# Minibinder design review: a winged helix-turn-helix target

The target was a winged helix-turn-helix domain-containing protein from Gammaproteobacteria.

Target sequence, possibly a single domain: MNRKHLSNASANAQRKRLLEALKSLGAVNTLYARDRLNIMAPAPRVKELREQGHLIHTDRISITDQNGFLHRNVARYVLIQLAGEKTEK

Starting binder: SSPEEERAAAFKRVARHPFSRGANAIKGVMLLLEAKKLEKEFEPDFNRVVNAYVDFRQAINSGDREATVRALREFGRPLMKLIGKVERRLQ

The predicted pose of the binder on its target:
Amino acid sequence: MNRKHLSNASANAQRKRLLEALKSLGAVNTLYARDRLNIMAPAPRVKELREQGHLIHTDRISITDQNGFLHRNVARYVLIQLAGEKTEK
Amino acid sequence: SSPEEERAAAFKRVARHPFSRGANAIKGVMLLLEAKKLEKEFEPDFNRVVNAYVDFRQAINSGDREATVRALREFGRPLMKLIGKVERRLQ
């Protein structure tokens, strides 16, 4: 099943785009990641960001896309705290 | 840089203090709920806090001082309500 060539841009580039969107918007859902960030599989990138120490919450939302179609149970990734924002200092 | 730009930057720095405390509170509640296996019981209240936190981050990023103060208040209220409920549940 290869109807869509997954971006071979480095996972590092995808993590950078995702983290910048999380910082700017506070949250990024899977549709946004695919449509606006060109990240076809955001879940692995979020796992890697968590491994870097960022606290990211995942929940599920319903969202109507730009064509009026409702999507339920869409993963949303919410930036709670950047690794560098820890208060222990 | 212009005085307006310097004031906006200073406001963003000041607003980050309550933001960091809010993030730590959310983290503490998340870890406590996971340890006690209460995530589902408090899921609606936790989701309200998370939604308000997203609004607060967006308000800070906008630079709108009045919107940020409102968003902080709207974040603090459901957060304190959630914390109180969890404390009573664990009594």
């Amino acid at each position: 099943m290869n109807r869509k060539h997954l971006s071979n841009a480095s996972a590092n580039a995808q993590r950078k785009r995702l983290l910048e969107a999380l910082k700017s918007l506070g949250a990024v859902n899977t549709l946004y990641a695919r449509d606006r960030l060109n990240i076809m599989a955001p879940a692995p990138r979020v796992k890697e960001l968590r491994e870097q120490g960022h606290l990211i919450h995942t929940d599920r939302i319903s969202i109507t896309d730009q064509n009026g179609f409702l999507h339920r149970n869409v993963a949303r990734y919410v930036l709670i705290q950047l690794a560098g924002e820890k208060t222990e200092k | 840089s212009s005085p307006e730009e310097e004031r906006a930057a200073a406001f963003k720095r000041v607003a980050r203090h309550p933001f960091s405390r809010g993030a730590n509170a959310i983290k503490g509640v998340m870890l406590l709920l996971e340890a006690k296996k209460l995530e589902k019981e408090f899921e609606p209240d936790f989701n309200r806090v998370v939604n308000a936190y997203v609004d607060f981050r967006q308000a800070i990023n906008s630079g709108d001082r009045e919107a940020t103060v409102r968003a902080l208040r709207e974040f603090g209220r459901p957060l304190m309500k959630l914390i109180g409920k969890v404390e009573r549940r664990l009594q």

All structures and binding changes came from a model's assessment of each variant's interface, so they were computed rather than measured.

## p.Ala23Gly, p.Met30Phe and p.Arg57Lys

For p.Ala23Gly and p.Met30Phe in binder helix 1, with p.Arg57Lys in helix 2, the predicted outcome was essentially unchanged affinity. The starting design remained the running best.

Binder Ala23 had rested against target Ile80 and Gln81, whereas glycine only grazed Ile80. The new Phe30 lost methionine's faint contact with target Leu55 and His57, and Lys57 lay against target Leu25 instead of Gly26 and Leu79. The pose shifted: binder Lys27 and Asn47 gained hydrogen bonds to target Gln81 and His57, respectively, while binder Gln58 and Asn61 lost some contact with the target helix. These gains and losses may have cancelled.

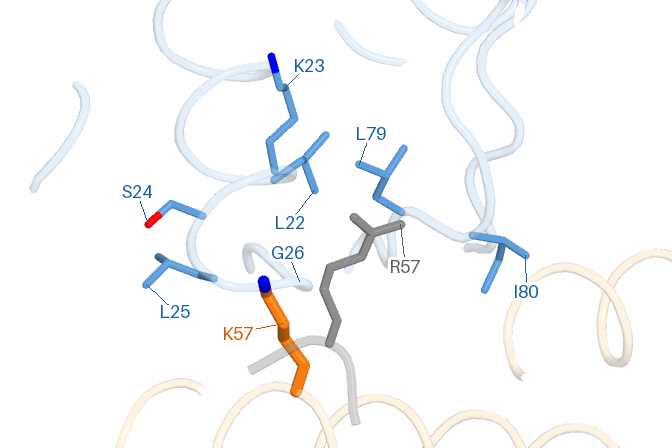
Binder p.Arg57Lys near target Leu25, Gly26 and Leu79, with the old side chain gray, the new one orange and target residues blue. Only one of the repeated predictions is pictured each time, with dashes for its possible hydrogen bonds; the text goes by what most predictions agree on, which may be fewer bonds.

## p.Val50Gly

The p.Val50Gly candidate was dropped, as it was predicted to bind far worse. Binder Val50, in helix 2, had sat against His57 and Val78 on the target's strands. With glycine, the model could not place the binder reliably. Removing the side chain probably cost nonpolar packing, and glycine's flexibility may also have weakened the helix.

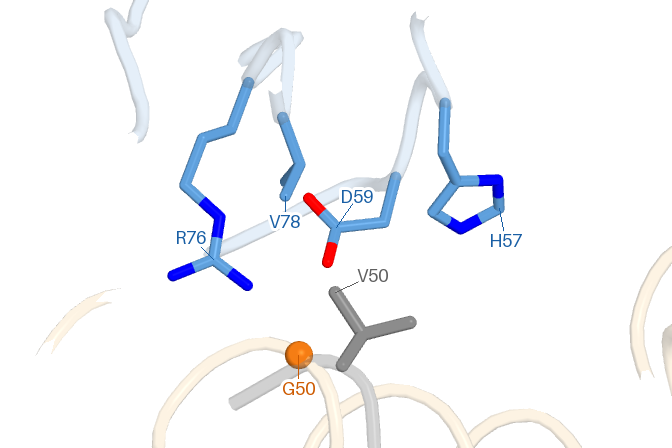
Binder p.Val50Gly beside target His57, Asp59, Arg76 and Val78.

## p.Val54Ala

The computed verdict on p.Val54Ala was an impaired binder, and valine stayed. In helix 2, Val54 had covered target Ala27 and Val78, while the smaller alanine met target Gly26 instead. Binder Asn47 gained hydrogen bonds to target His57 and Asp59, but those from binder Asn24 to target Gln81 and from binder Asn61 to the target Ser24 backbone disappeared. The new polar contacts apparently could not make up for the lost hydrophobic fit.

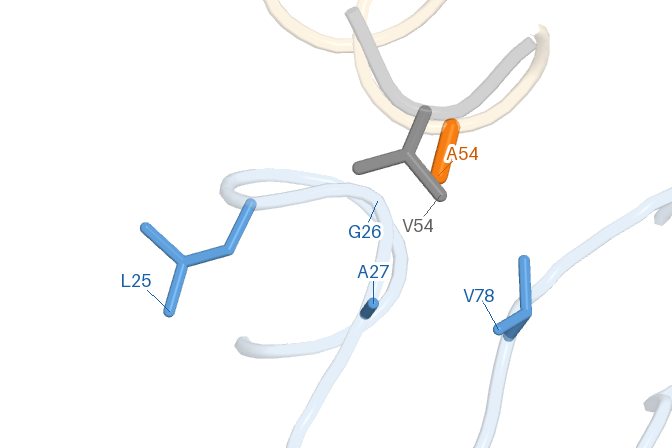
Binder p.Val54Ala beside target Gly26, Ala27 and Val78.

## p.Lys27Glu and p.Asn61Ala

Per the model, binding after p.Lys27Glu and p.Asn61Ala moved neither up nor down appreciably, so the running best stood. Despite its reversed charge, binder residue 27 in helix 1 still leaned on target Leu55. In helix 2, Ala61 touched target Ser24 but could not reproduce asparagine's hydrogen bonds to the backbone of target Lys23 and Ser24. Binder Asn24 also lost its bond to target Gln81. A new salt bridge between binder Arg57 and target Glu85 may have offset these losses.

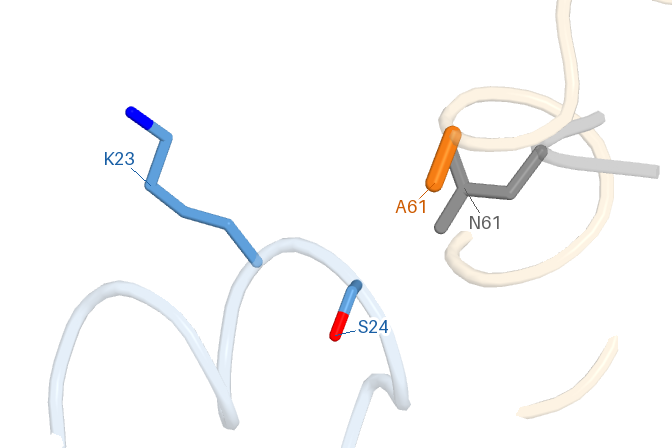
Binder p.Asn61Ala beside target Lys23 and Ser24.

## p.Val50Trp, p.Arg57Thr and p.Gln58Tyr

For p.Val50Trp, p.Arg57Thr and p.Gln58Tyr, all in helix 2, the prediction was a large loss of affinity, and none was kept. The original residues had spanned the site, from Val50 on the target's strands to Arg57 on target Gly26 and Leu79 and Gln58 on target Leu25. The candidate had no dependable pose. Tryptophan may have been too bulky for valine's place, although its effect could not be separated from the others.

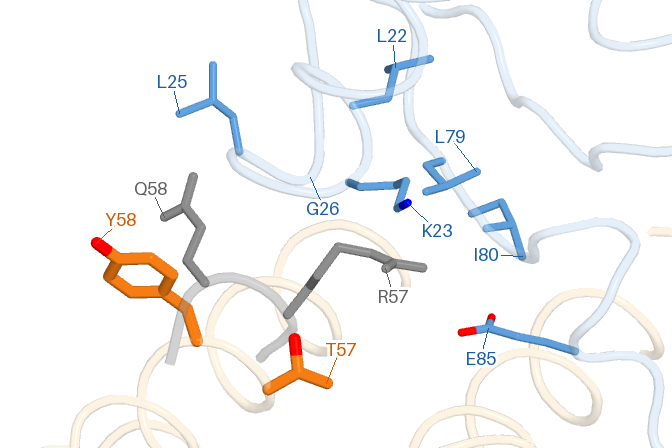
Binder p.Arg57Thr and p.Gln58Tyr, laid onto the earlier design's pose, near target Leu25, Gly26 and Leu79.

## p.Lys27Ala and p.Asp45Glu

The candidate with p.Lys27Ala and p.Asp45Glu was a keeper, predicted to bind better, and became the running best.

Binder Lys27 had lain against target Leu55, whereas alanine met target Gln81. Further along helix 1, Met30 settled on target His57 and Leu31 on target Leu55, while binder Asn47 gained a hydrogen bond to that histidine. In exchange, binder Ala23 lost its packing and Tyr53 its bond to the target Ile80 backbone. Shortening residue 27 plausibly let helix 1 sit differently on the strands. Binder residue 45, in helix 2, made no lasting contact in either form, but glutamate suits helices better than aspartate and may have contributed.

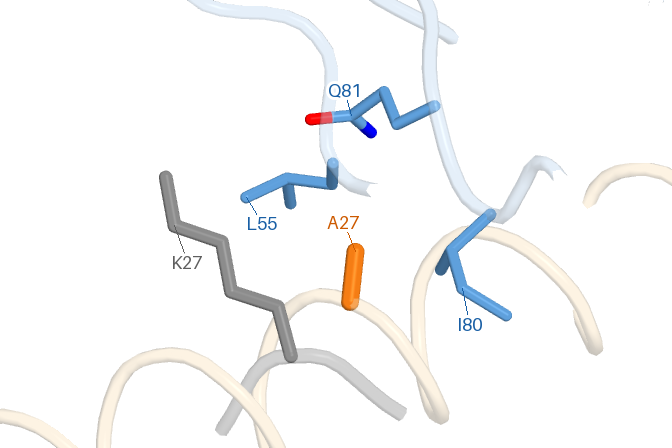
Binder p.Lys27Ala beside target Leu55, Ile80 and Gln81.

## p.Arg57Lys

The modelled verdict on p.Arg57Lys alone was an improved binder, and it was carried forward. In the running best, binder Arg57 had contacted target Gly26 and hydrogen-bonded to the target Lys23 backbone. Lysine lay against target Leu25 instead, and binder Met30 gained packing with target Leu55. Lysine's slimmer, unbranched chain may have fitted this part of the target helix better. The same replacement had brought no net gain alongside p.Ala23Gly and p.Met30Phe, which suggested that its companions or the background mattered.

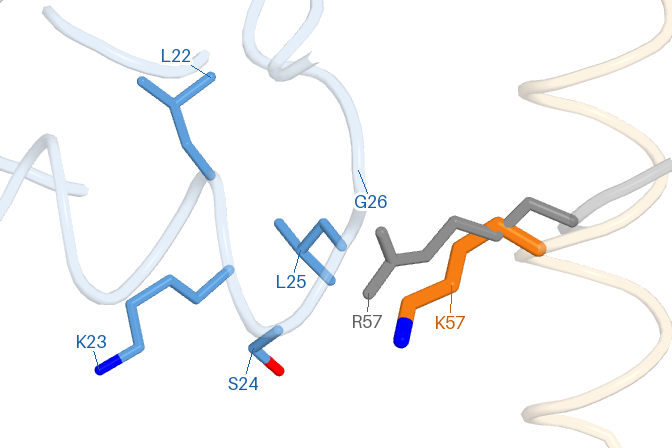
Binder p.Arg57Lys beside target Lys23, Leu25 and Gly26.

## p.Ala27Pro

Modelled binding after p.Ala27Pro moved sharply downward from the running best, and alanine was retained. Binder Ala27 by then only brushed target Leu55, Ile80 and Gln81. Proline pressed more closely on the latter two, but binder Asn24 lost its hydrogen bond to target Gln81 and binder Lys57 came off target Leu25. Proline lacks the backbone amide hydrogen that a helix relies on, so distortion of helix 1 was a likely cause.

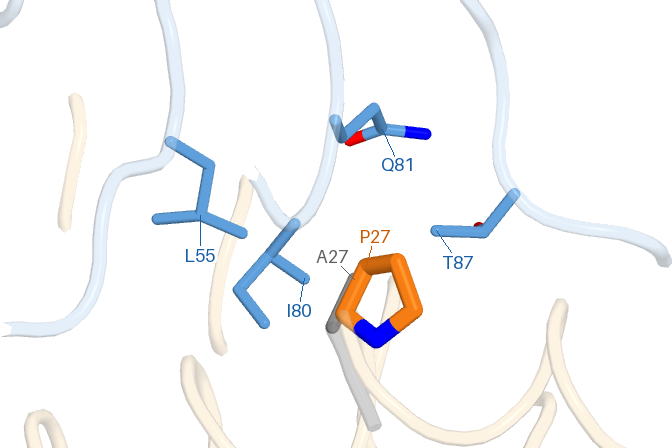
Binder p.Ala27Pro beside target Leu55, Ile80 and Gln81.

## p.Asn47Pro

For p.Asn47Pro, the predicted outcome was a severe loss of affinity, and the candidate was set aside. Binder Asn47 had hydrogen-bonded to target His57, while proline held no stable contact. Contacts appeared elsewhere, including binder Met30 against target Ile80, but the missing bond and strain in helix 2 probably outweighed them.

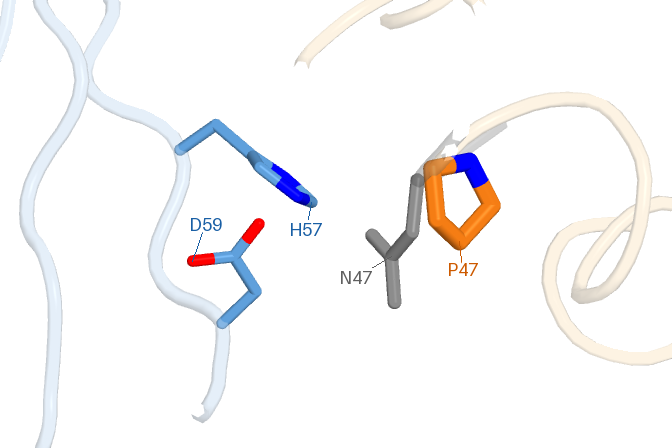
Binder p.Asn47Pro beside target His57 and Asp59.

## p.Phe46Arg

The p.Phe46Arg candidate was discarded, with much weaker binding expected. Both side chains reached target His57 from helix 2, but the surroundings changed. With arginine, binder Asn47 lost its bond to that histidine, and binder Met30 and Leu31 left target Leu55. New bonds from binder Tyr53 and Lys57 to the target backbone did not compensate. The aromatic ring seemingly supported this patch in a way that a flexible, charged chain could not.

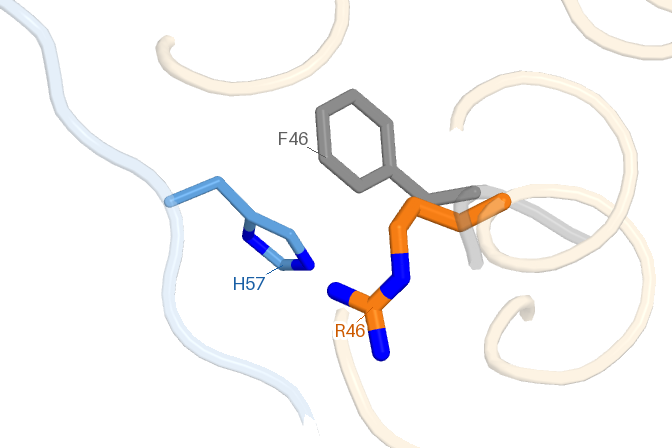
Binder p.Phe46Arg beside target His57.

## p.Ser20Lys, p.Ala23Gly and p.Ala52Lys

The predicted verdict on p.Ser20Lys, p.Ala23Gly and p.Ala52Lys together was a stronger binder, and all three entered the running best.

In helix 1, Lys20 just reached target Glu85, where serine had made no regular contact, and Gly23 skimmed target Ile80 as alanine had. Residue 52 in helix 2 stayed off the interface, and binder Leu31 lost its packing with target Leu55. These contacts did not readily explain the gain. Attraction between the new lysine and target Glu85 was possible, but no replacement was tested alone.

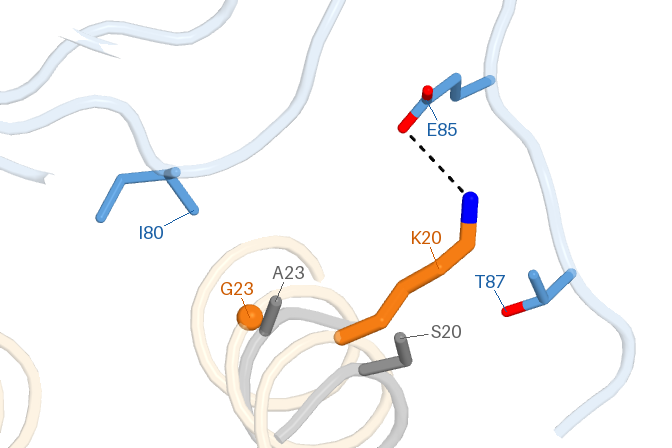
Binder p.Ser20Lys and p.Ala23Gly near target Ile80, Glu85 and Thr87.

## p.Gly23Asn and p.Asn51Arg

Per the model, binding after p.Gly23Asn and p.Asn51Arg fell far below the running best, and neither was kept. Binder Asn23 added a hydrogen bond to the target Ile80 backbone. In helix 2, Asn51 had bonded to target Arg76, whereas arginine bonded to the target Arg60 backbone and brought its positive charge close to Arg76. Repulsion was a plausible cause, although a cost from the larger residue at binder position 23 could not be excluded.

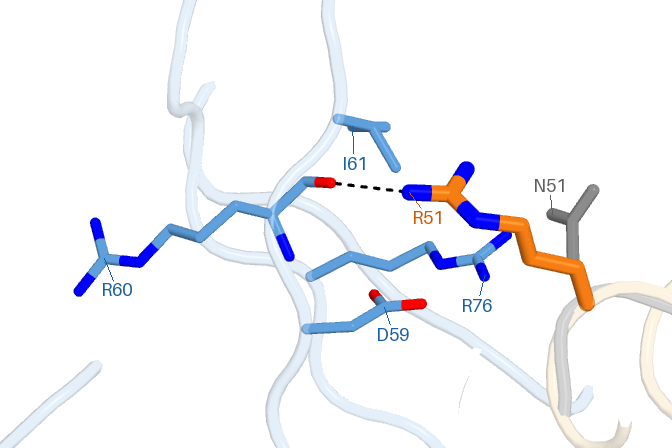
Binder p.Asn51Arg beside target Asp59, Arg60 and Arg76.

## p.Ile26Arg and p.Ala27Ser

For p.Ile26Arg and p.Ala27Ser in helix 1, the computed outcome was a steep loss of affinity, leaving the running best unchanged. Binder Ile26 had rested on target Ile80, with binder Ala27 making only glancing contact nearby. No trustworthy arrangement emerged for the candidate. Putting a charge into an isoleucine-to-isoleucine contact seemed the likelier problem, though serine's part was not isolated.

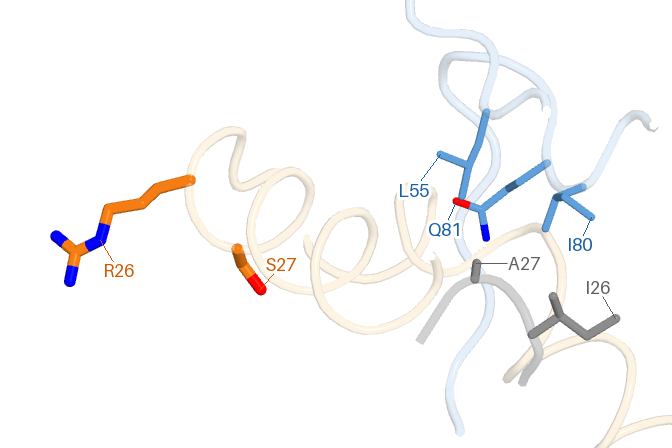
Binder p.Ile26Arg and p.Ala27Ser, laid onto the earlier design's pose, near target Leu55, Ile80 and Gln81.

## p.Asn24Asp

The p.Asn24Asp candidate showed no real gain or loss in predicted binding and was not adopted. Aspartate preserved the hydrogen bond from helix 1 to target Gln81 and added another to Thr87 in a target loop. Such a bond may have been worth little because it competed with water.

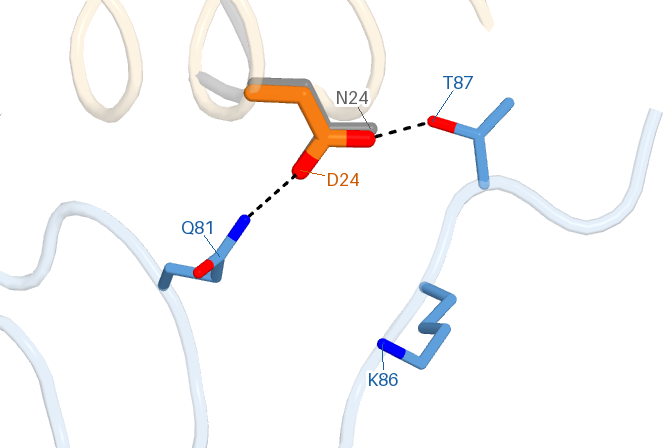
Binder p.Asn24Asp beside target Gln81, Lys86 and Thr87.

## p.Asn51His, p.Tyr53Leu and p.Gln58Asp

The model's verdict on p.Asn51His, p.Tyr53Leu and p.Gln58Asp was a weaker binder, so helix 2 stayed as it was. Binder His51 still hydrogen-bonded to target Arg76, which binder Val54 now also contacted. However, Leu53 scarcely reached target Ile80, where tyrosine had packed, and the shorter Asp58 lost glutamine's bond to the target Leu25 backbone. Reduced reach could have explained the decline, but the replacements were not separated.

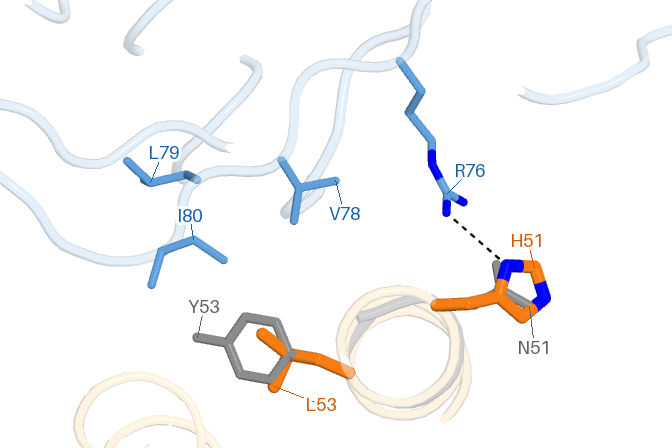
Binder p.Tyr53Leu and p.Asn51His near target Arg76, Val78 and Ile80.

## p.Asn24Thr and p.Gln58Glu

Computed binding after p.Asn24Thr and p.Gln58Glu stayed about level with the running best, which was retained. Binder Thr24 only grazed target Gln81, and binder Glu58 had no persistent contact, so the hydrogen bonds to target Gln81 and the Leu25 backbone were gone. Those bonds therefore appeared dispensable, which pointed tentatively to position 51 or 53 as the source of the preceding candidate's decline.

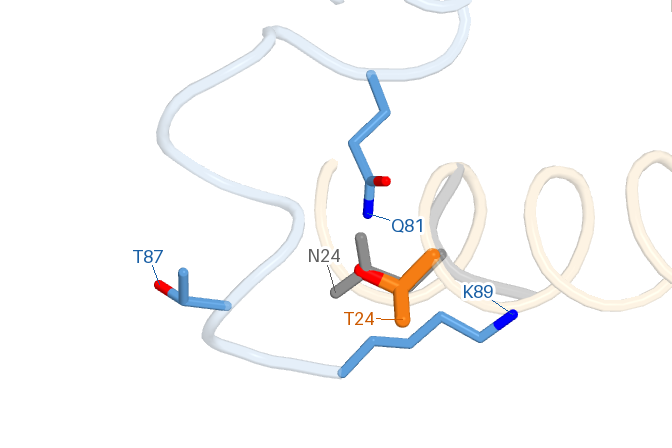
Binder p.Asn24Thr beside target Gln81, Thr87 and Lys89.

## p.Arg21Gln

For p.Arg21Gln, the prediction was no appreciable change in affinity, and arginine stayed. Neither side chain at this helix 1 position engaged the target consistently, so its charge probably mattered little.

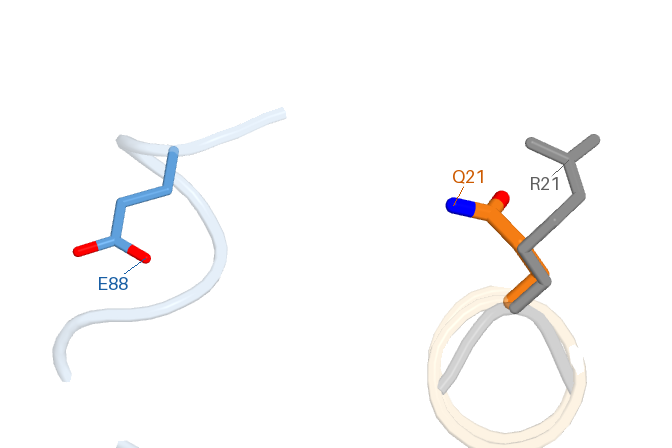
Binder p.Arg21Gln shown with target Glu88.

## p.Val54Ile and p.Lys57Ser

The candidate with p.Val54Ile and p.Lys57Ser was dropped, being predicted to bind far worse. Binder Ile54 kept valine's contact with target Val78 but lost target Ala27. Binder Ser57 no longer reached target Leu25. A poorer fit of the larger isoleucine, the shortness of serine, or both could have loosened this stretch of helix 2.

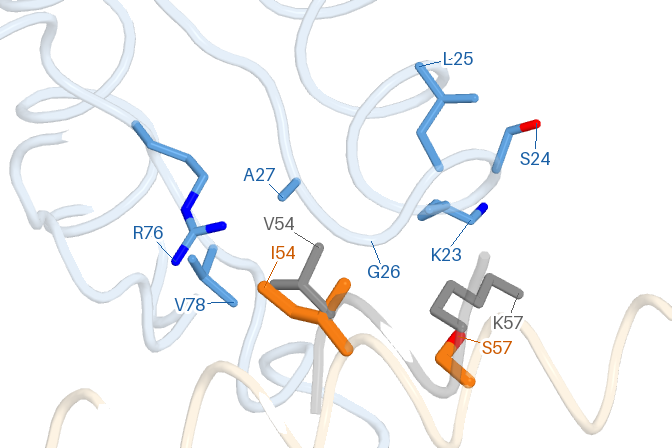
Binder p.Val54Ile and p.Lys57Ser near target Leu25, Ala27 and Val78.

## The best design and what the target favored

The best design combined p.Ser20Lys, p.Ala23Gly, p.Lys27Ala, p.Asp45Glu, p.Ala52Lys and p.Arg57Lys. It was predicted to bind far better than the start, with a confidently modelled interface.

Final binder: SSPEEERAAAFKRVARHPFKRGGNAIAGVMLLLEAKKLEKEFEPEFNRVVNKYVDFKQAINSGDREATVRALREFGRPLMKLIGKVERRLQ

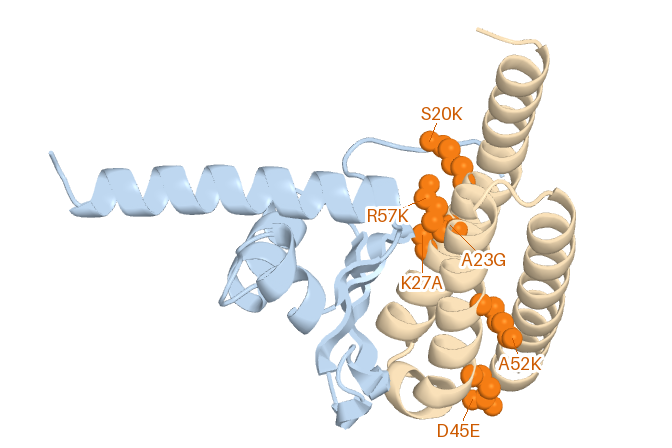
The whole final complex, with the target pale blue, the binder pale orange and side chains that differ from the start as orange spheres.

The predictions favored a largely nonpolar binder face across the target's strands. Binder Ile26 and Tyr53 covered target Ile80, binder Met30 spanned target Leu55 and His57, and the aromatic binder Phe46 also met that histidine. Compact valines suited binder positions 50 and 54, around target Val78. Beside this core, the favored binder residues were lysine at 57, against target Leu25, and, less certainly, small residues at 23 and 27.

Neutral polar side chains at binder positions 47 and 51 supplied hydrogen bonds to target His57 and Arg76. The bonds from binder Asn24, Gln58 and Asn61 looked more negotiable.

The predictions argued against proline at binder positions 27 and 47, shrinking either valine, and arginine at 46. On the weaker evidence of combined replacements, they also disfavored arginine at 26 or 51, larger side chains at 50 or 54, and shorter ones at 53 or 57. Extra hydrogen bonds were generally no substitute for keeping the nonpolar face intact.